# Interface mutations in an antibody Fv designed against a digenean globin

The target was a globin domain-containing protein from Digenea, the parasitic flukes, and its sequence may represent a single domain. The site comprised several helical segments and their adjoining loops.

Target sequence: MRMEQRKHSSLLSELENILSTNDKKIRVGKEIFRQLLIKNPHYMKMYKPLQSVTLPQALNLDYLTKMAICYVDNIMKIVRNFNEEEKLQETVKYLAAIHTNRGLTVAHFVSILPIFTDTIVSYMEIDDNKESMQFILSTVFPMIGKRL

Starting Fv: VH: QVQLVESGGGVVRPGRSLRLSCAASGFTFSDYNMNWVRQAPGKGLEWVAYIFNKPGDTYYRDSVKGRFTISRDDSKNTLYLQMNSLRTEDTAVYYCARQVEGEDSSGDFQYYIDVWGLGTTVTVSS VL: DIVMTQSPLSLSVTPGEPASISCRSSQSYGDLYGYNLLDWYLQKPGHSPQLLIYLVSNRYSGVPDRFSGSGSGTEYTLKISRVEAEDVGVYYCMQEKYPKFTFGQGTKLEIK

In silico complex, binder last:
Amino acid sequence: MRMEQRKHSSLLSELENILSTNDKKIRVGKEIFRQLLIKNPHYMKMYKPLQSVTLPQALNLDYLTKMAICYVDNIMKIVRNFNEEEKLQETVKYLAAIHTNRGLTVAHFVSILPIFTDTIVSYMEIDDNKESMQFILSTVFPMIGKRL
Amino acid sequence: QVQLVESGGGVVRPGRSLRLSCAASGFTFSDYNMNWVRQAPGKGLEWVAYIFNKPGDTYYRDSVKGRFTISRDDSKNTLYLQMNSLRTEDTAVYYCARQVEGEDSSGDFQYYIDVWGLGTTVTVSS
Amino acid sequence: DIVMTQSPLSLSVTPGEPASISCRSSQSYGDLYGYNLLDWYLQKPGHSPQLLIYLVSNRYSGVPDRFSGSGSGTEYTLKISRVEAEDVGVYYCMQEKYPKFTFGQGTKLEIK
Repeated sequence: MRMEQRKHSSLLSELENILSTNDKKIRVGKEIFRQLLIKNPHYMKMYKPLQSVTLPQALNLDYLTKMAICYVDNIMKIVRNFNEEEKLQETVKYLAAIHTNRGLTVAHFVSILPIFTDTIVSYMEIDDNKESMQFILSTVFPMIGKRL
Repeated sequence: QVQLVESGGGVVRPGRSLRLSCAASGFTFSDYNMNWVRQAPGKGLEWVAYIFNKPGDTYYRDSVKGRFTISRDDSKNTLYLQMNSLRTEDTAVYYCARQVEGEDSSGDFQYYIDVWGLGTTVTVSS
Repeated sequence: DIVMTQSPLSLSVTPGEPASISCRSSQSYGDLYGYNLLDWYLQKPGHSPQLLIYLVSNRYSGVPDRFSGSGSGTEYTLKISRVEAEDVGVYYCMQEKYPKFTFGQGTKLEIK
């Protein structure tokens, strides 16, 4: 068990509340995507629907709405599976595979880690859960990058 | 030039094993992901298995998972399919196929299967 | 798992006439980066499959421009503007939704 069960349950409960509806998922996920693209403007080229639009235009696309939900659903999956080693490895394997052959490395996943962490914890109230969130993502993002 | 040649097919009874090989030439084998695709007599194409060049992760269609193992030996430019616990529904021509994935020299994303072998026939019958 | 449904399953075409083959996916697809991994393959009688179209609409190297692909969401089409005798065979669409690849059941094209 990678995390004490009480800490894991507390984090999961708060995160499920923060992401309890599609509208909440969209809000959090779009903010992650916005921060990612502000800090890494060259990433716009990687996303086919974003190659011909500005960032403000991108944030209004249906594509972005779907990706926002996808980002937060994958974060939820990481958290849910963190203490389930076989399921965690399957999740890491999947997430690595969908990023393959894009010139991405472990250094990339380490560099974007603060963007995901800082954005998600900004919606949280419980300090112990912020620390738990940081721990989970700092463990898993390098695992994803090492499979690239 | 670029060539994939399968071997190791044959006639076997249900429950037995076969190992297919695919010899690659004319390209840098270690740079490419690889597939096995099969075609039962008179039927359509059916994907079987996929292997990454890095880190060598493998994926399978559900009906063969746990029975078949895809593997590669980059030093021999050879792809393998170990088929255990064979069933009559595994009867097919088995194709080795090269996956292209990544950016071309112009930076445009490419994703497709471009080179196929001639296939090797596996017949599972009692 | 994605189910790919082709129609028609068979067609007979007079040389020089157009042909159209459709492929429907059971799920709307888009990868993380917004690329739709939908391909078309031709298997000529007695031969291995060969790639025609990738990423919905890109012609593979050496494929004549009479072949075109289009579609989005769940509906995709391969068009041949003027069928030639060499176009005889079985056409397959294929979509990848990681980690699995799914072929359609095939469309046999014959010359009248």

On the target, the site took in the stretch from Met46 to Gln51, a largely hydrophobic patch around Tyr63, Met67 and Tyr71, the helix from Lys93 to His99, the following loop bearing Asn101 and Arg102, and the C-terminal Lys146, Arg147 and Leu148. Antibody residues are labelled heavy or light and numbered sequentially along each chain.

All structures, and every gain, loss or lack of change described here, were computed rather than measured. Each round was built on the running best, initially the starting Fv, and compared with it.

## 1. Heavy D57W/Y59D and light L32V

Heavy D57W/Y59D with light L32V ranked lower and was discarded. Heavy Asp57 had formed a salt bridge with target Arg147 and, like heavy Tyr59, rested against target Lys93. Light Leu32 had nestled among target Met67, Tyr71, Ile98 and His99. The variant could not be placed reliably, so the lost charge pair and shorter hydrophobic side chain were only possible causes.

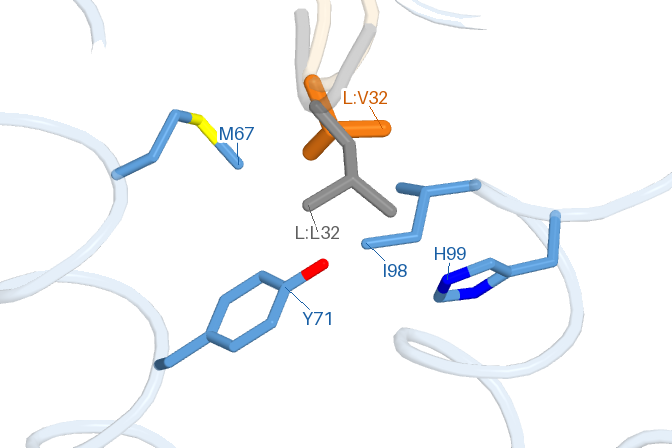
Light L32V is shown with the old side chain in gray, the new one in orange, and target Met67, Tyr71, Ile98 and His99 in blue. Each close-up shows one of several predicted models, with close polar atoms joined by dashes; the discussion ignores those that don't recur across predictions.

## 2. Heavy F109W

Heavy F109W was predicted to be neutral and was not kept. The CDR-H3 phenylalanine had lain against target Arg102, and the larger indole also reached target Asn101. Meanwhile, the backbone hydrogen bond from light Gly34 to target Tyr63 disappeared.

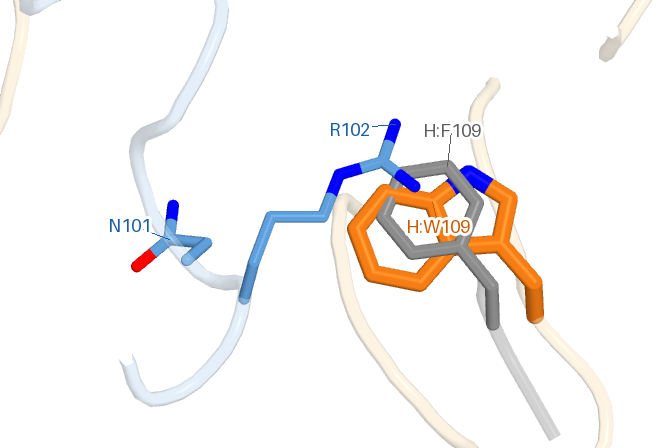
Heavy F109W is shown beside target Asn101 and Arg102.

## 3. Heavy E101L/E103Q and light Y35W

With heavy E101L/E103Q and light Y35W, predicted affinity decreased sharply, and the starting Fv stayed in place. Heavy Glu101 had hydrogen-bonded to target Asn101, which heavy Glu103 only grazed. Light Tyr35 had contacted target Lys48 and hydrogen-bonded to target Gln51. No dependable complex emerged. Leucine's side chain cannot hydrogen-bond and tryptophan lacks tyrosine's hydroxyl, so either polar contact may have suffered.

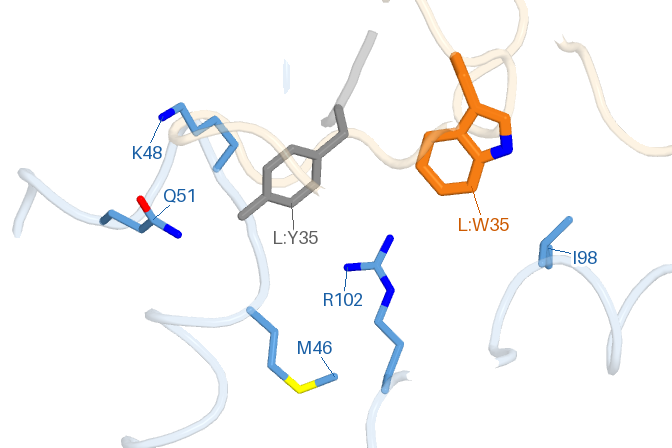
Light Y35W is overlaid on the earlier design's pose, with target Met46, Lys48, Gln51, Ile98 and Arg102.

## 4. Heavy E101S

Heavy E101S was predicted to be beneficial and became the running best. Like glutamate, serine touched and hydrogen-bonded to target Asn101, while light Gly34 lost its backbone bond to target Tyr63. These contacts did not explain the gain, although a short side chain may make the same bond at a lower cost in flexibility.

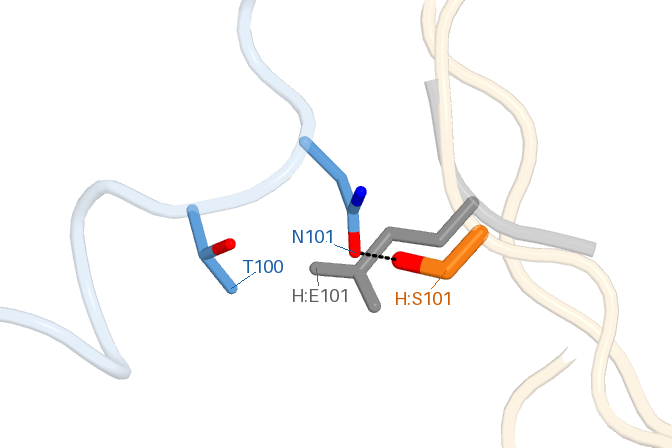
Heavy E101S is shown with target Thr100 and Asn101.

## 5. Heavy E103L

Heavy E103L increased predicted affinity and was carried forward. Glutamate had only brushed target Asn101 and Arg102, whereas leucine settled against Arg102. Heavy Ser106 also gained a backbone hydrogen bond to target Lys45. Arginine offers a nonpolar stem as well as a charge, which may explain why leucine suited this CDR-H3 position.

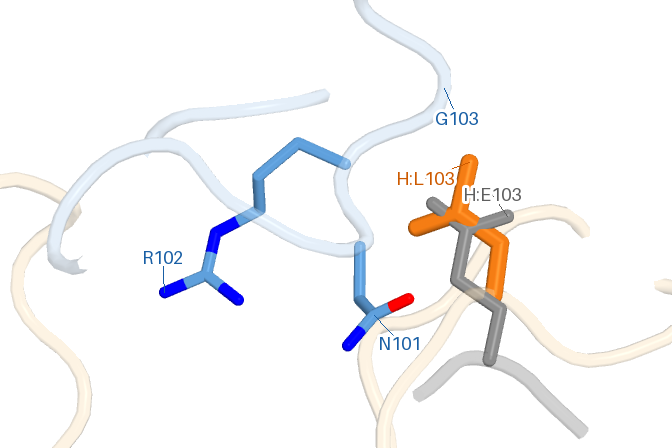
Heavy E103L is shown near target Asn101, Arg102 and Gly103.

## 6. Light Y33E/Y98I

Light Y33E/Y98I was predicted to be strongly deleterious and was rejected. In CDR-L1, light Tyr33 had contacted target Met46, Tyr47, His99 and Arg102, with hydrogen bonds to His99 and the Lys48 backbone. In CDR-L3, light Tyr98 had covered target Tyr94 and Ala97. The variant's placement was uncertain. Replacing a well-surrounded ring with a carboxylate was plausibly costly, but neither mutation was tested alone.

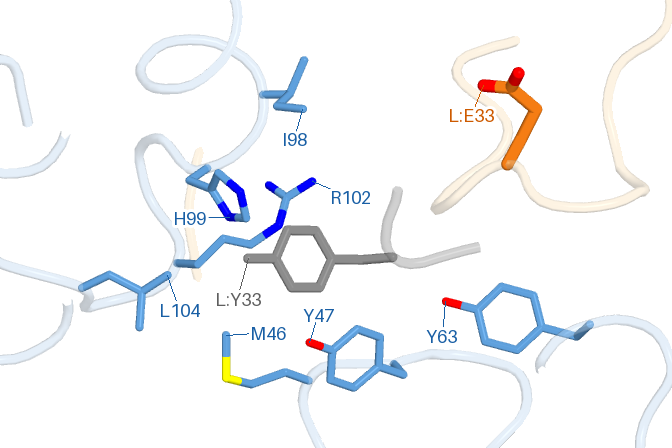
Light Y33E is superimposed on the earlier design's pose, among target residues including Met46, Tyr47, His99 and Arg102.

## 7. Heavy Y59A and light L32I/Y35R

Heavy Y59A with light L32I/Y35R ranked far lower and was dropped. Heavy Ala59 no longer reached target Lys93. Light Ile32 kept the backbone bond to target Tyr63 and touched Ile98 and His99, but left Met67 and Tyr71. Light Arg35 bonded to the target Arg102 backbone, abandoning Lys48 and Gln51. CDR-H3 contacts also rearranged, suggesting a disturbance beyond the mutated positions.

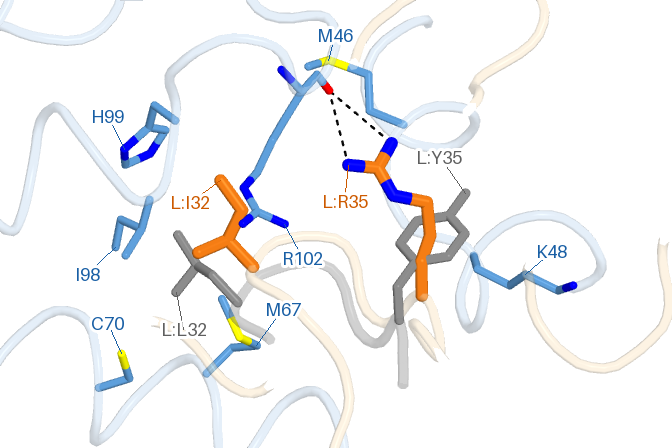
Light L32I/Y35R is shown with target residues including Lys48, Met67, Ile98, His99 and Arg102.

## 8. Heavy Y59W/L103D and light L32I

Heavy Y59W/L103D with light L32I left predicted affinity about the same, and the running best stood. Heavy Trp59 added target Ala97 to its Lys93 contact, and light Ile32 again lost target Met67 and Tyr71. Heavy Asp103 formed a salt bridge with target Arg102, while light Asp31 lost its own. Gains and losses may have cancelled. The result also suggested that light L32I alone did not account for round 7.

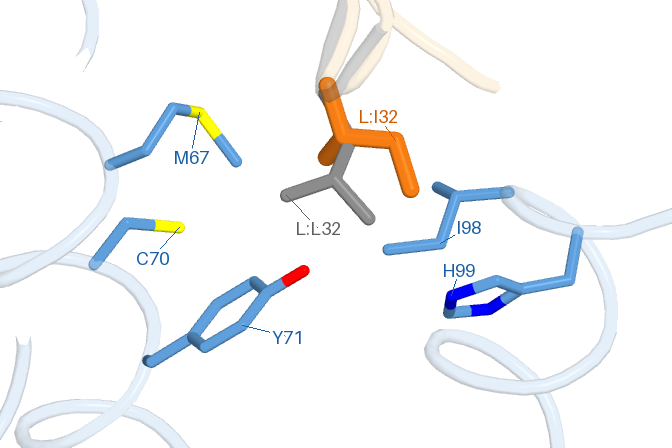
Light L32I is shown among target Met67, Cys70, Tyr71, Ile98 and His99.

## 9. Heavy F52M/F109Y

Heavy F52M/F109Y ranked higher, and both mutations were retained. In CDR-H2, heavy Met52 kept phenylalanine's contact with target Thr100 but not Ala97. Heavy Tyr109 lay against target Arg102 as its predecessor had. No new contact accounted for the improvement, and this round did not separate the mutations.

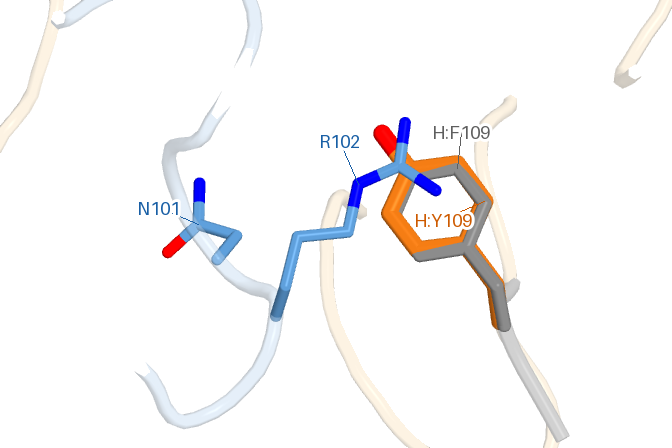
Heavy F109Y is shown next to target Asn101 and Arg102.

## 10. Heavy K54N/Y59N and light Y35L

For heavy K54N/Y59N with light Y35L, predicted affinity was much lower, and the set was discarded. Heavy Lys54 had touched target Leu148 and bonded to its backbone, heavy Tyr59 had met target Lys93, and light Tyr35 had engaged target Lys48 and Gln51. No trustworthy arrangement was obtained. As in rounds 3 and 7, a large loss accompanied replacement of light Tyr35, implicating it without isolating it.

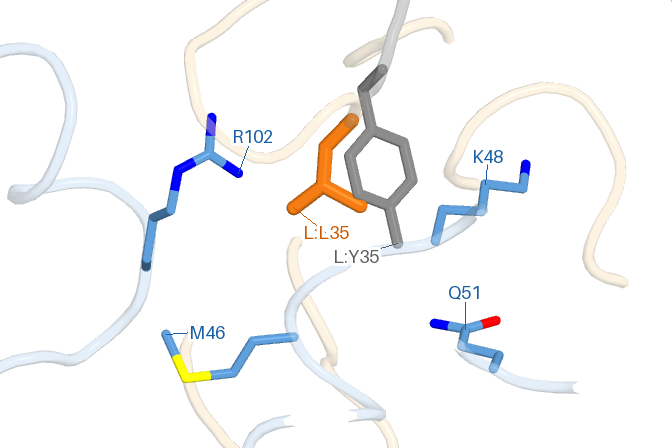
Light Y35L is shown with target Met46, Lys48, Gln51 and Arg102.

## 11. Light P99F

Light P99F was predicted to be neutral and was not adopted in this round. The CDR-L3 proline had made no persistent target contact, whereas phenylalanine reached target Ala97. However, light Tyr98 withdrew from that alanine and heavy Tyr59 from target Lys93, so the ring appeared to trade contacts without net benefit.

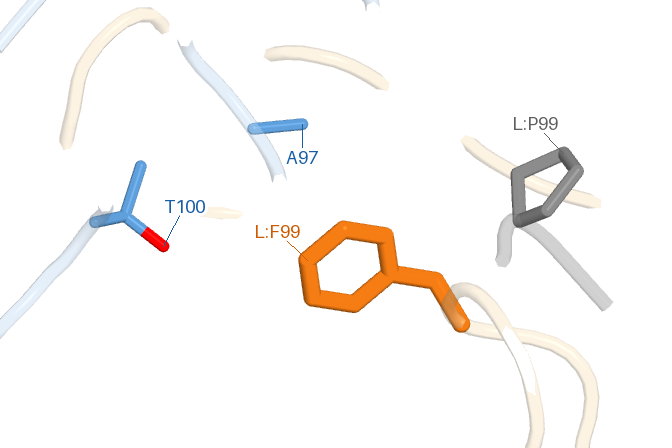
Light P99F is shown beside target Ala97 and Thr100.

## 12. Heavy Y109I

Heavy Y109I greatly decreased predicted affinity, so tyrosine stayed. Isoleucine scarcely reached target Arg102, and heavy Ser101 lost its hydrogen bond to target Asn101. Phenylalanine, tryptophan and tyrosine had all maintained the arginine contact, suggesting that this position needed a flat aromatic face, perhaps for a cation–π interaction.

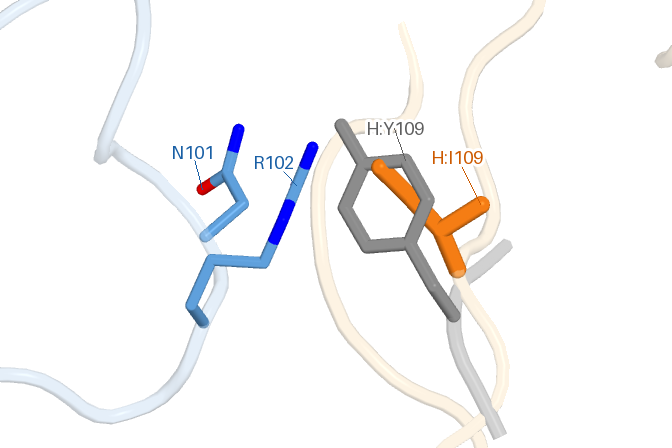
Heavy Y109I is shown with target Asn101 and Arg102.

## 13. Heavy P55Y and light G30I/P99F

Heavy P55Y with light G30I/P99F was predicted to be beneficial and became the running best. Heavy Tyr55 kept proline's contact with target Arg147 and added a hydrogen bond to the Lys146 backbone. From previously unengaged positions, light Ile30 reached target Tyr63 and light Phe99 reached target Ala97. Together these additions apparently outweighed the losses, which included the bond from heavy Lys54 to target Leu148.

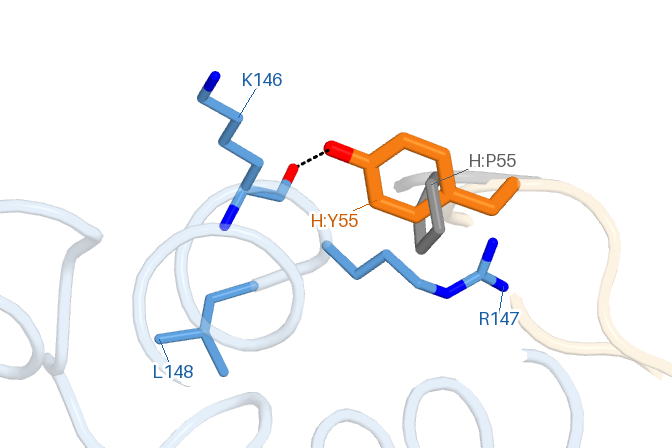
Heavy P55Y is shown near target Lys146, Arg147 and Leu148.

## 14. Light G34I

Light G34I ranked far lower and was rejected. The glycine had made only glancing contact with target Lys48, Pro49 and Tyr63, and the variant could not be positioned with confidence. A bulky, branched side chain may have crowded the target or distorted CDR-L1 between light Tyr33 and Tyr35.

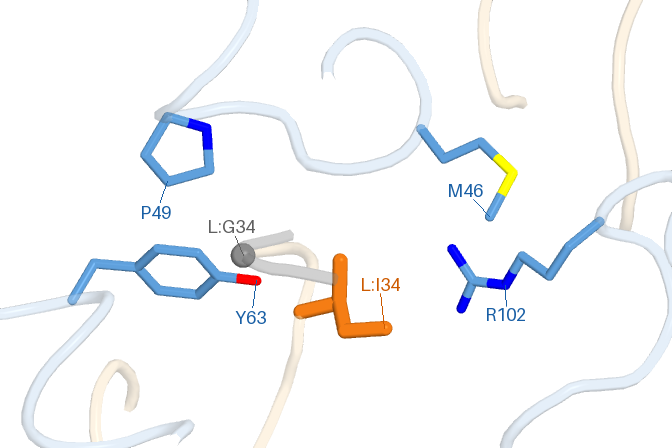
Light G34I is laid over the earlier design's pose, with target Met46, Pro49, Tyr63 and Arg102.

## 15. Light F99L

Light F99L was predicted to be deleterious, and phenylalanine was kept. Leucine largely lost contact with target Ala97, although heavy Met52 gained it and heavy Tyr55 settled against target Lys146. The ring seemed to fit better than leucine here, but its tie with proline in round 11 argued against a strict aromatic requirement.

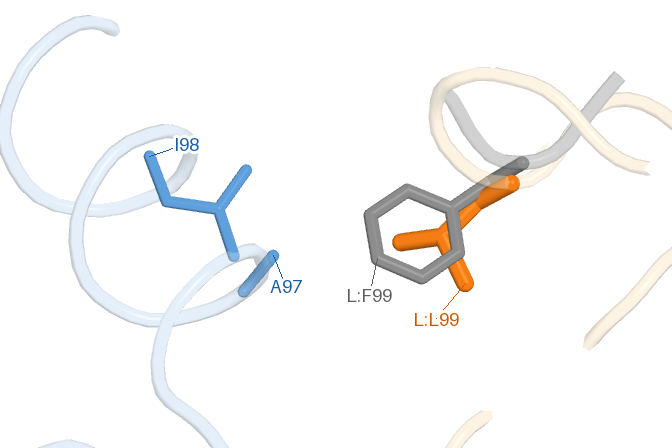
Light F99L is shown beside target Ala97 and Ile98.

## 16. Heavy Y55V

Heavy Y55V ranked about level with the running best and was not retained. Valine still touched target Arg147 but lost the bond to the Lys146 backbone, while heavy Lys54 regained its bond to target Leu148. The alternative bonds to the target's C-terminal backbone may have been of similar value.

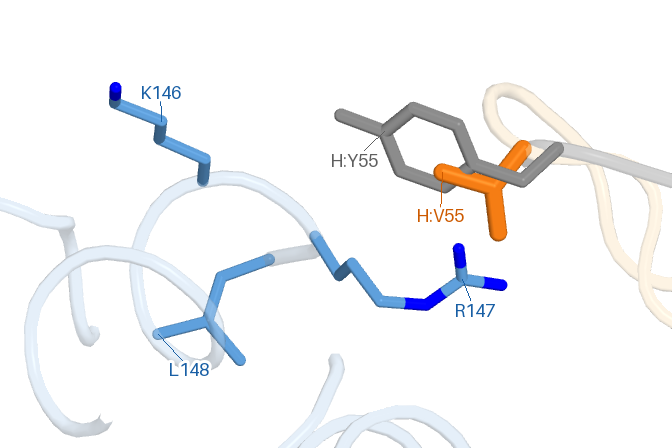
Heavy Y55V is shown with target Lys146, Arg147 and Leu148.

## 17. Heavy Y109F and light Y98N

With heavy Y109F and light Y98N, predicted affinity was essentially unchanged, and neither mutation was kept. Heavy Phe109 remained against target Arg102, and light Asn98 replaced ring contact with a hydrogen bond to target Tyr94. Heavy Met52 also reached target Ala97, and light Phe99 reached target Ile98. Neither tyrosine appeared indispensable, although opposing effects could not be excluded.

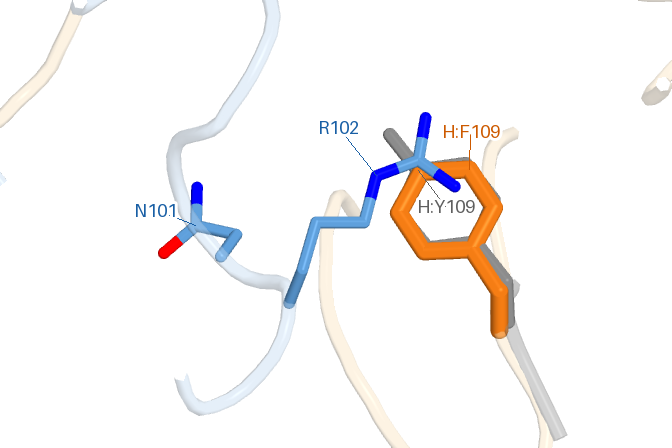
Heavy Y109F is shown next to target Asn101 and Arg102.

## Final design and interface preferences

The best design overall came from round 13 and ranked far higher than the start, with a confidently predicted interface. It carried heavy F52M/P55Y/E101S/E103L/F109Y and light G30I/P99F.

Final Fv: VH: QVQLVESGGGVVRPGRSLRLSCAASGFTFSDYNMNWVRQAPGKGLEWVAYIMNKYGDTYYRDSVKGRFTISRDDSKNTLYLQMNSLRTEDTAVYYCARQVSGLDSSGDYQYYIDVWGLGTTVTVSS VL: DIVMTQSPLSLSVTPGEPASISCRSSQSYIDLYGYNLLDWYLQKPGHSPQLLIYLVSNRYSGVPDRFSGSGSGTEYTLKISRVEAEDVGVYYCMQEKYFKFTFGQGTKLEIK

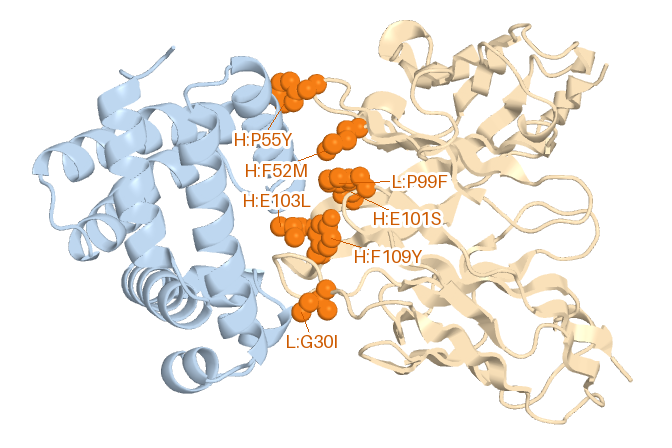
The whole final complex is shown with the target in pale blue, the binder in pale orange, and side chains that differ from the start as orange spheres.

On the light chain, the predictions favored a CDR-L1 with Leu32 in the target's hydrophobic patch, Tyr33 and Tyr35 along the segment around target Lys48, and glycine between them. Support for the leucine and tyrosines came from contacts and combined mutations, whereas light Gly34 was tested alone. Phenylalanine was preferred over leucine at light 99, facing target Ala97.

On the heavy chain, they favored a small hydrogen-bonding residue at 101 for target Asn101, with leucine over glutamate at 103 and an aromatic ring at 109 for target Arg102. Heavy Asp57 and light Asp31 paired with target Arg147 and Arg102, respectively, while heavy 55 accepted either tyrosine or valine.

The predictions most clearly disfavored isoleucine in place of light Gly34 or the heavy 109 ring, along with combinations that removed light Tyr33 or Tyr35. Larger side chains brought no assured benefit, since a new contact often came with the loss of another.